# A minibinder against a peptidase C39-like protein

The target was a peptidase C39-like domain-containing protein from Nocardioides.

Target sequence: MRLIEDLTARLRDALAGRSSSAPGAADPAPAPLVDSRPPLRAGWVQPDRTTCGSACLVAARALGDPSYAAWLETGEVGGRARDPRTPGRRFADEVLATHLRTNRWTDAAGRLRWPWPRGLGTTPWALVQELSATGGTTPPGTGHRVRTISPRRRGEAYDAVARAVANGHAVPLYVGNRLLPRHVVLVVDVAAGVDEPWLAAYDPSSGRLVRLPREDFVRGDLRVAGWSEPWFAVLPTAGRAAAAD

Starting binder sequence: MKRKISKEEFLKFFDELIELGNKELSKEKSKEELKKELQYSEEEVREMIRGAFKILGLEISEEEIDRLIKKVLDPDVLAELINMYAMAFKLLQ

Here is the predicted structure of the unmutated complex.
């Protein structure tokens, strides 16, 4: 029914294929039990429209590293004078530093063959590389891959995200409209209600948790900062990411 | 498609894309909210449009760029759409 639909599907697949950084197939090892309540505060808001993916990276790191989370909250790090910034300012500055790294690294590794306008934020492949390096809620060096969420397979994608989150792994989720990915949220919890299952996601545009009901996810009718369609999920793999020498 | 897209075909396709993009955008935010969120200068938008046509081996005049910009609610979104979908077209060729 439309050349646009065919091109959009090819765009999603091309972006996902470009983003794989680790061998697939094996399920990742279960993470240790993690308190299902996120440590994230309302003041953890992305500094600007392009930094939602980077904010998710900082949030994922905080969830997986209690010392980092404590520093974000208090400004105290052993052996140094207490950081005088507010918690929100420290978070914003960490997001900006992460953003510089993830955008600069992509350019520094060579010319992008695929144009990714800066207004769309952090690319999926840069996010995969940063997550693999820092670990997020996985051990550092854990491989990650991008899963395309095609309209016909949203149920399968939801289930994969729910399994990863149930195993203690926070999952970045790209959302947008029919035509483009526009925003990134971090899925951190799952509610296993038989009649009304949903995912909980940190939304860096508001600094709050939002619900992603399974029915809305499958229909492409989400309501996440005005975005309706899931595009990609970034999932851990069992293998290690390739080491840089 | 196994042939290069003509300029007329791409512009016709892109008129449809703009119409869909405006429809999606009007669900999201008001014009005043969109102005607060501008990411690109006017010249950057123009460069992005020229780049998209160059990816396809097509030429475009500044007058034609003006007409495209006039059709959209948000020039930033136009620049983003035309870049991503010009590359999608190139991959089909």
């Amino acid at each position: 029914m439309r050349l646009i639909e065919d091109l959009t599907a090819r765009l999603r697949d091309a972006l996902a294929g470009r983003s794989s950084s680790a061998p697939g197939a094996a399920d990742p090892a279960p993470a240790p039990l993690v308190d299902s309540r996120p440590p994230l505060r309302a003041g953890w808001v992305q500094p600007d429209r392009t930094t939602c993916g980077s904010a998710c990276l900082v949030a994922a790191r905080a969830l997986g590293d209690p010392s980092y989370a404590a520093w974000l909250e208090t400004g105290e790090v052993g052996g140094r004078a207490r950081d005088p910034r507010t918690p929100g300012r420290r978070f914003a500055d960490e997001v900006l530093a992460t953003h510089l790294r993830t955008n600069r690294w992509t350019d520094a590794a060579g010319r992008l063959r695929w144009p990714w306008p800066r207004g769309l934020g952090t690319t999926p492949w840069a996010l995969v590389q940063e997550l693999s390096a820092t670990g997020g809620t996985t051990p550092p060096g854990t491989g990650h891959r991008v899963r395309t969420i095609s309209p016909r397979r949203r149920g399968e994608a939801y289930d994969a995200v729910a399994r990863a989150v149930a195993n203690g792994h926070a999952v970045p989720l790209y959302v947008g409209n029919r035509l483009l990915p526009r925003h990134v949220v971090l899925v951190v919890d799952v509610a296993a209600g038989v009649d009304e299952p949903w995912l909980a996601a940190y939304d860096p545009s508001s600094g709050r948790l939002v619900r992603l009901p399974r029915e809305d996810f499958v229909r492409g009718d989400l309501r996440v900062a005005g975005w309706s369609e899931p595009w990609f999920a970034v999932l851990p793999t069992a293998g290690r990411a390739a080491a840089a020498d | 498609m196994k042939r290069k897209i003509s300029k007329e075909e791409f512009l016709k396709f892109f008129d449809e894309l703009i119409e869909l993009g405006n429809k999606e955008l009007s669900k999201e935010k008001s014009k005043e909210e969109l102005k607060k969120e501008l990411q690109y200068s006017e010249e950057e938008v123009r460069e992005m449009i020229r780049g998209a046509f160059k990816i396809l081996g097509l030429e475009i005049s500044e007058e034609e760029i003006d007409r495209l910009i006039k059709k959209v609610l948000d020039p930033d979104v136009l620049a983003e759409l035309i870049n991503m979908y010009a590359m999608a077209f190139k991959l089909l060729q």

All structures and binding effects described here were predicted by computation, not measured.

## Y40→H

Changing the binder's loop residue Y40 to histidine brought a large predicted loss. The tyrosine had rested against target R118 and hydrogen-bonded to the backbone of target G119. With histidine, the binder could not be placed reliably. The shorter side chain probably could not reach the same backbone partner, although it too is aromatic and polar. The starting sequence remained the working design.

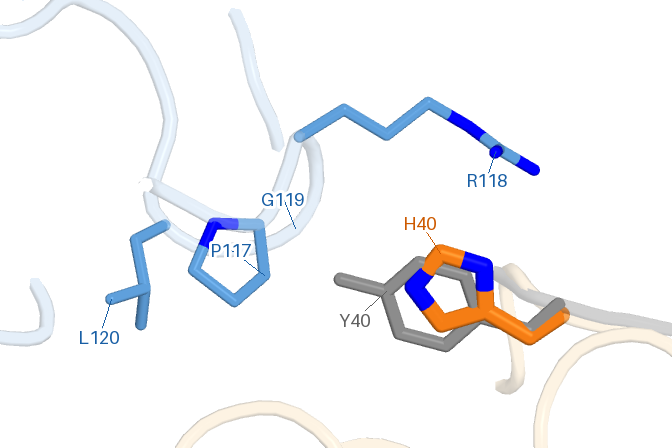
Y40→H laid onto the earlier design's pose, with the old side chain in gray, the new one in orange, and target P117, R118, G119 and L120 in blue. Here and below, any dashes link polar atoms that lie close in one sampled model; some don't hold up in repeat predictions, and the text doesn't count them.

## Q39→T/E44→A

The paired change Q39→T/E44→A was strongly disfavored by the calculation and was dropped. Binder Q39, in the loop, had lain against target R49 and made a backbone hydrogen bond to target R118, while E44 in binder helix 3 had formed a salt bridge with R118. No dependable bound structure emerged for the new design. Losing the charge pair was a plausible cause, but neither change was tested alone.

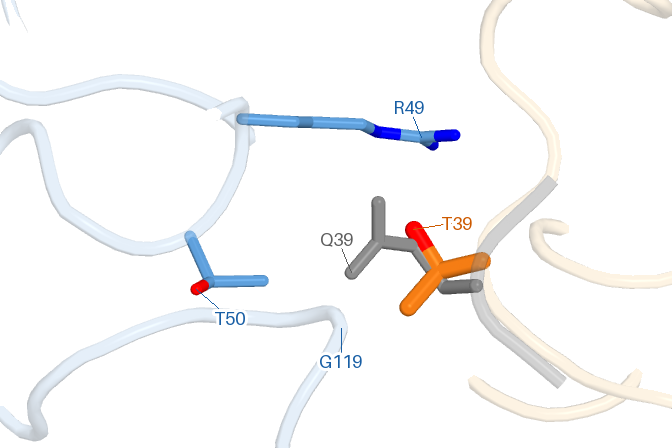
Q39→T beside target R49, T50 and G119.

## E24→A

Computed binding went down sharply with E24→A in binder helix 1, and the glutamate was retained. It had only grazed target N177 and R178, yet the alanine design had no well-defined position on the target. Such slight contacts did not explain so large an effect.

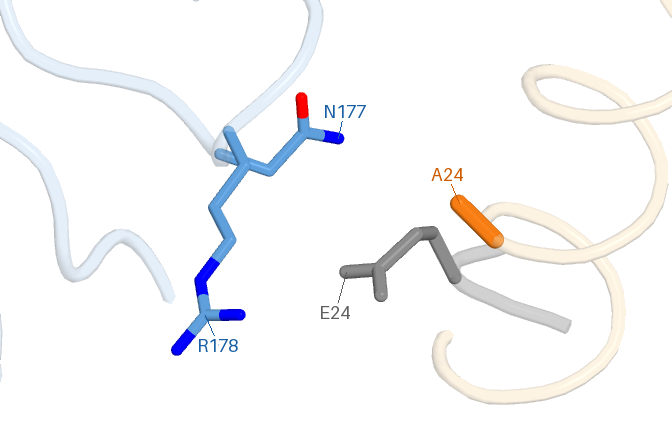
E24→A near target N177 and R178.

## Q39→L

The design carrying Q39→L in the binder loop was predicted to bind more tightly. Leucine preserved the backbone hydrogen bond to target R118 and settled against target T50 and R118, whereas glutamine had met R49. Arginine and threonine both offer nonpolar carbon surface alongside their polar groups, which may have suited leucine better. This became the working design.

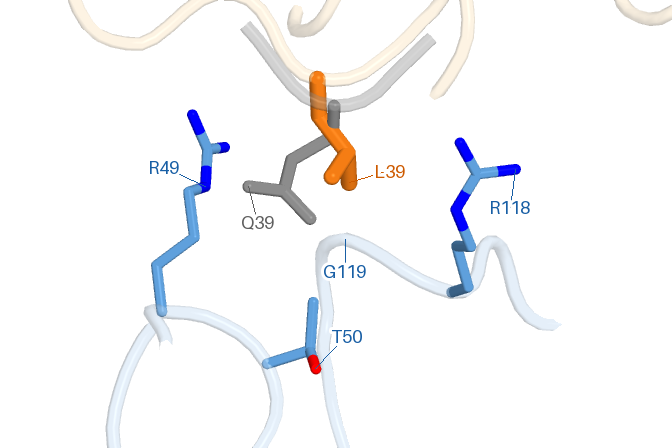
Q39→L among target R49, T50, R118 and G119.

## N83→I

N83→I, in binder helix 5, gave a predicted gain. Asparagine had scarcely reached target P115 and P117, but isoleucine fitted against both. Proline rings are nonpolar and have no backbone NH to donate, so a hydrocarbon side chain was probably the better partner. The gain came even though neighboring binder M84 lost contact with target L11. The working design now carried Q39→L/N83→I.

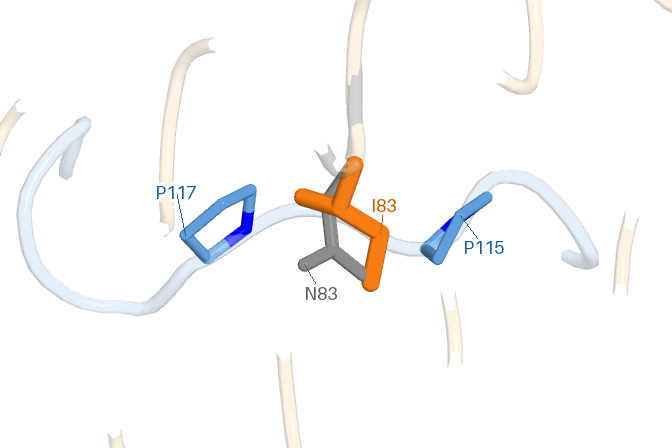
N83→I next to target P115 and P117.

## E24→L

In binder helix 1, E24→L was predicted to be tolerated, with no clear difference from the working design. Glutamate had by now been lying against target R178, and leucine met target N177 and L179 instead. The negative charge therefore seemed dispensable. Given the earlier loss with alanine, side-chain size may have mattered more, although the two changes were made in different backgrounds. Leucine was not adopted.

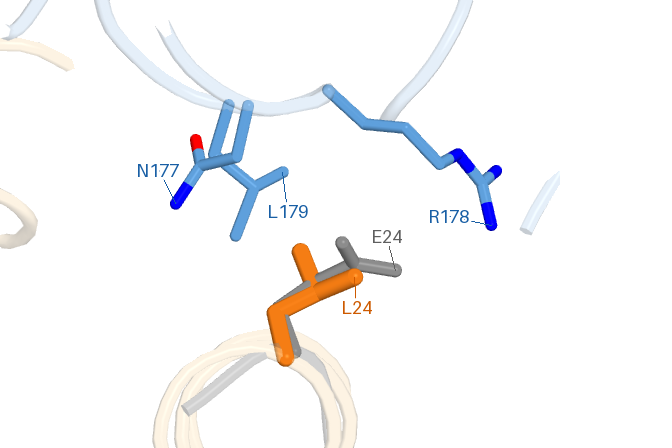
E24→L alongside target N177, R178 and L179.

## Y85→F/M87→W

Together, Y85→F/M87→W in binder helix 5 were predicted to be severely damaging. Phenylalanine kept the tyrosine's contacts with target L7, T8 and L11, but lost touch with target L179 and, lacking a hydroxyl, gave up the hydrogen bonds to T8 and the L179 backbone. Binder M87 had leaned on target W114 and P115; tryptophan stayed against W114 and hydrogen-bonded to the P115 backbone.

Elsewhere, binder I55 reached W114, while binder E24, E28 and M84 parted from target R178, W227 and W114, respectively. The missing hydroxyl, the added bulk or both could have been responsible. Neither change was kept.

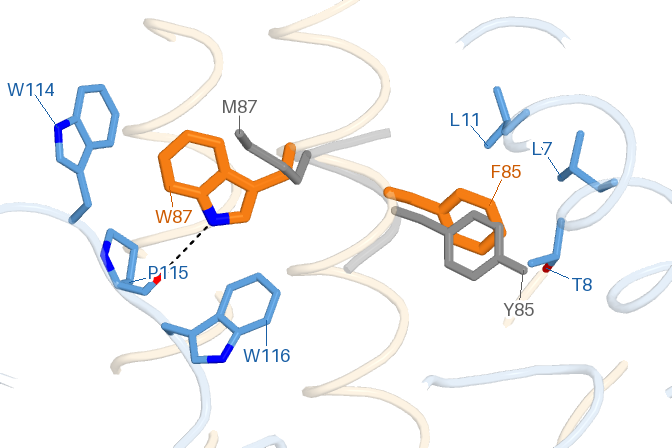
Y85→F/M87→W with the old binder laid onto the new pose, showing target L7, T8, L11, W114, P115 and W116.

## L17→A

L17→A in binder helix 1 left computed binding essentially unchanged. Leucine had contacted target I4 and L179, which alanine only brushed. Binder A88 gained contacts with target L11 and W114, while binder E24 and E28 separated from target R178 and W227, and binder Y85 lost its hydrogen bond to target T8. These shifts may have offset one another, and a large side chain at position 17 appeared unnecessary. The working design stayed as it was.

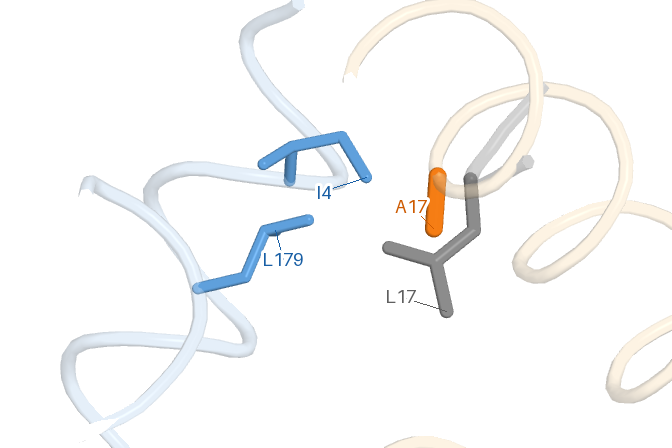
L17→A facing target I4 and L179.

## Y40→F

A large predicted loss followed Y40→F in the binder loop, and tyrosine was retained. Phenylalanine has the ring that had lain against target R118, but no hydroxyl to bond with the backbone of target G119, and the modelled complex became uncertain. Taken with the histidine result, this suggested that the site needed a hydrogen-bonding group held at tyrosine's full reach.

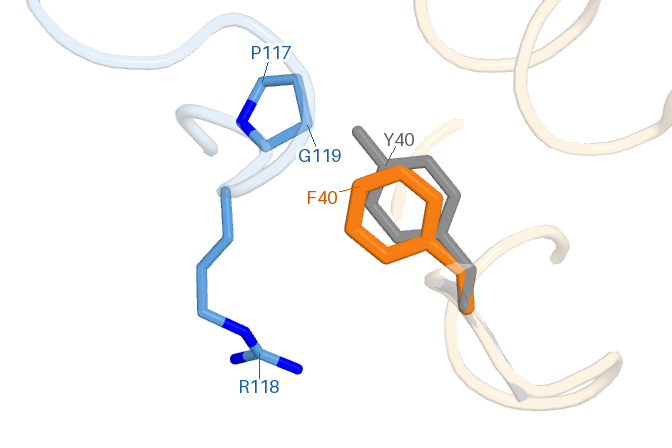
Y40→F beside target P117, R118 and G119.

## M84→A

With M84→A in helix 5, the binder was predicted to bind more weakly. Methionine had extended into a hydrophobic cluster of target L15, W114, W116, P117, L120 and L180, whereas alanine contacted only target L11. The long, flexible side chain probably filled a space that a methyl group left largely empty. The change was discarded.

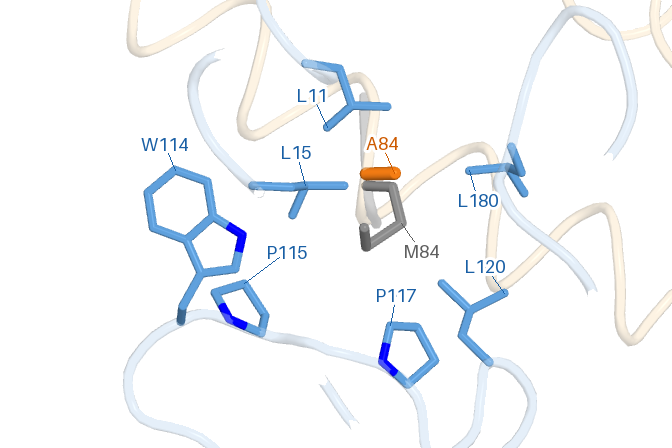
M84→A amid target L11, L15, W114, P115, P117, L120 and L180.

## V77→W

The calculation neither favored nor disfavored V77→W in binder helix 5. Valine had made only glancing contact with target R182. Tryptophan spread across target L179, L180 and R182, and binder A88 gained a contact with target L11. There was evidently room for a large ring, but the added contacts brought no predicted benefit, and valine stayed.

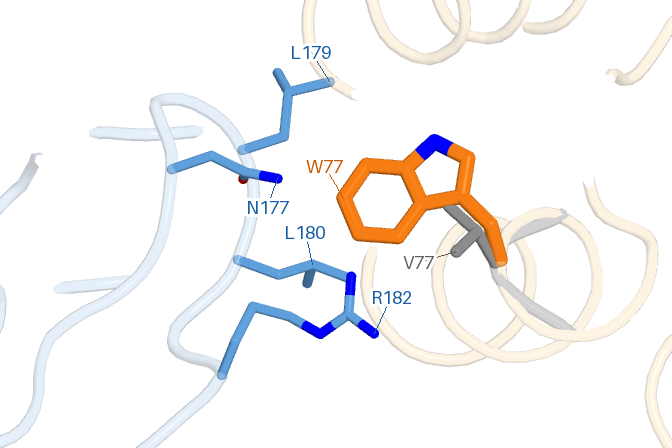
V77→W near target N177, L179, L180 and R182.

## L17→V/L38→P

Computed binding went up with L17→V/L38→P. In binder helix 1, valine kept the contact with target I4 and gave up the one with L179. In the binder loop, proline remained at the fringe of target R49, as leucine had been. Binder M84 also lost contact with target L15.

These contacts did not account for the gain. Proline restricts backbone motion and might have steadied the loop bearing binder L39 and Y40, but neither change was isolated. Both entered the working design.

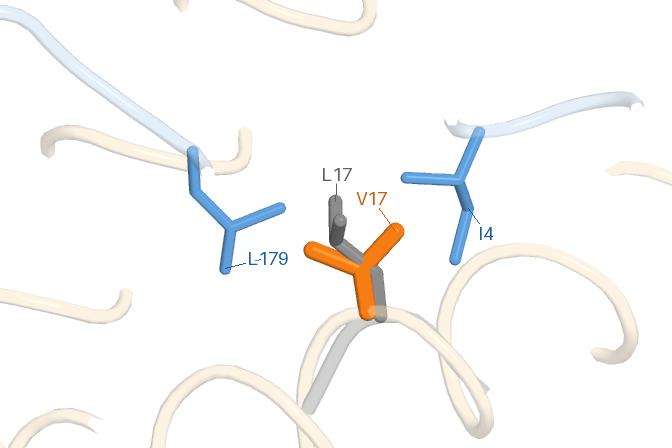
L17→V opposite target I4 and L179.

## L20→M/I83→V

The combination L20→M/I83→V was predicted to be about neutral and was not carried forward. In binder helix 1, leucine had contacted target R178 and L179, whereas methionine reached target M1, I4 and L179. In binder helix 5, valine covered target P115 and P117 as isoleucine had. Both positions seemed to accept a similar nonpolar residue, though opposing effects could have cancelled.

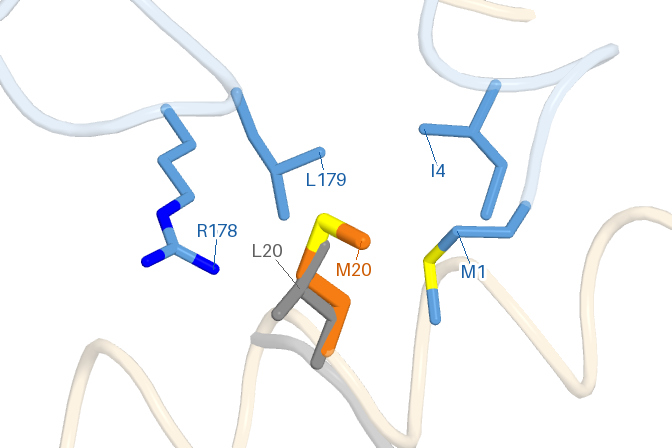
L20→M among target M1, I4, R178 and L179.

## E80→F/M84→Y

The calculation heavily disfavored E80→F/M84→Y in binder helix 5. Glutamate had sat against target P117 and G119 and formed a salt bridge with target R182. Methionine had nestled among target W114, W116, P117, L120 and L180. With the aromatic pair, no trustworthy binding arrangement was found. Lost charge pairing and crowding were both possible causes, and the pair was set aside.

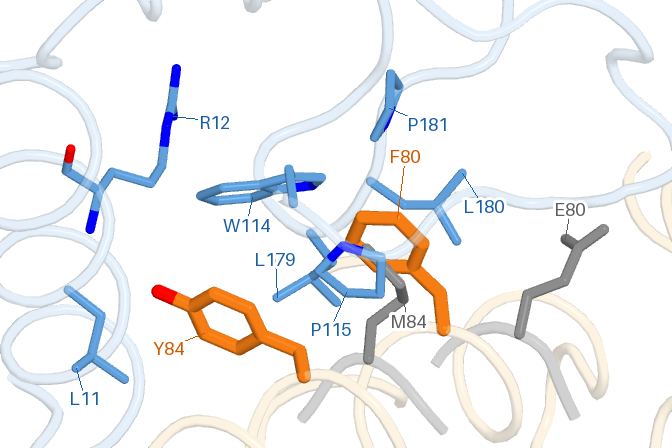
E80→F/M84→Y with target L11, R12, W114, P115, L179, L180 and P181.

## E80→L

Computed binding fell steeply with the single change E80→L in binder helix 5, so glutamate stayed. The binder's placement was again unresolved. Leucine could in principle supply nonpolar contact with target P117, but could not replace the salt bridge to target R182. This pointed to a need for the carboxylate, whose removal may also have contributed to the loss with E80→F/M84→Y.

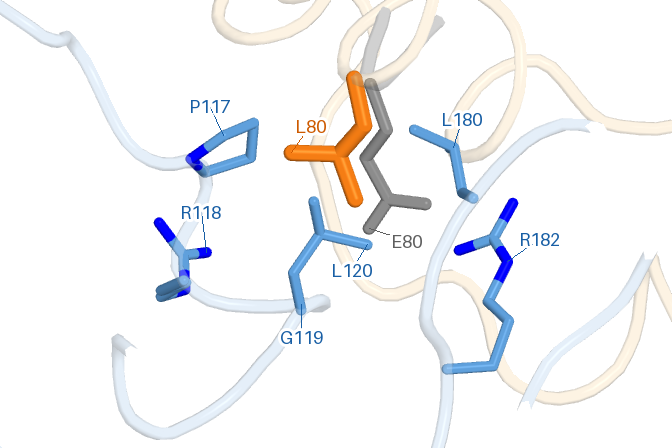
E80→L laid onto the earlier design's pose, with target P117, R118, G119, L120, L180 and R182.

## L81→F

The design with L81→F in binder helix 5 was predicted to bind far more weakly and was not kept. Phenylalanine contacted target L179 and L180, as leucine had. Binder Y85 gained a contact with L180, while binder E28 lost its hydrogen bond to target N177. The larger, flatter ring may have shifted the fit along this target loop, but the contacts alone hardly explained the size of the loss.

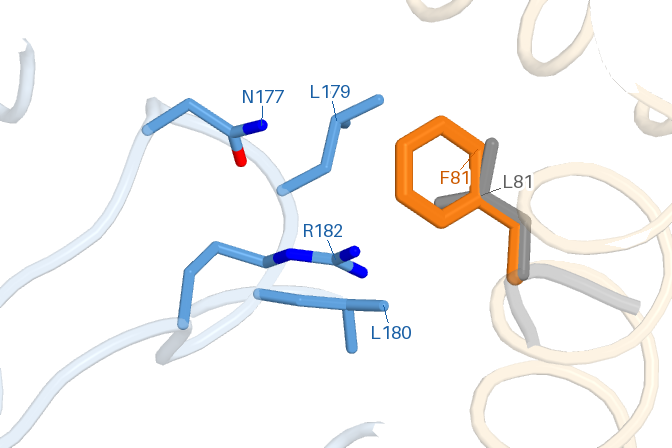
L81→F beside target N177, L179, L180 and R182.

## The final design: L17→V/L38→P/Q39→L/N83→I

The best design overall carried L17→V/L38→P/Q39→L/N83→I. Its interface was modelled with confidence, and it was predicted to bind much more tightly than the starting binder.

Final binder sequence: MKRKISKEEFLKFFDEVIELGNKELSKEKSKEELKKEPLYSEEEVREMIRGAFKILGLEISEEEIDRLIKKVLDPDVLAELIIMYAMAFKLLQ

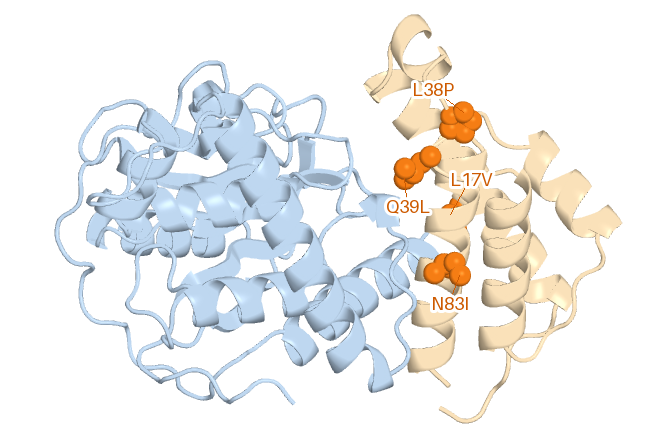
The whole final complex, with the target in pale blue, the binder in pale orange, and the side chains that differ from the start as orange spheres.

## What the predictions favored for this target

The predictions favored a close nonpolar fit along binder helix 5, supported by specific polar contacts. This meant a long, flexible M84 in the cluster around target W114 and L120, leucine at 81 against target L179 and L180, and a branched nonpolar residue at 83 over target P115 and P117. Glutamate at 80 paired with target R182, and tyrosine at 85 bonded to the target L179 backbone, although Y85 was changed only together with M87.

In the binder loop, the calculation preferred leucine at 39 and tyrosine at 40, facing target R118 and G119. Binder E44 supplied a salt bridge to R118, but its separate contribution was untested. Proline at 38 and valine at 17 were favored as a pair. Binder helix 1 accepted more variety, including a small residue at 17 and either glutamate or leucine at 24.

The binder changes to avoid, according to the predictions, were histidine or phenylalanine at 40, alanine at 24 or 84, a nonpolar residue at 80 and phenylalanine at 81, along with the pairs Q39→T/E44→A, Y85→F/M87→W and E80→F/M84→Y. Added aromatic bulk was at best tolerated. The single changes predicted to be advantageous each replaced a polar amide with an aliphatic side chain where the target offered carbon surface.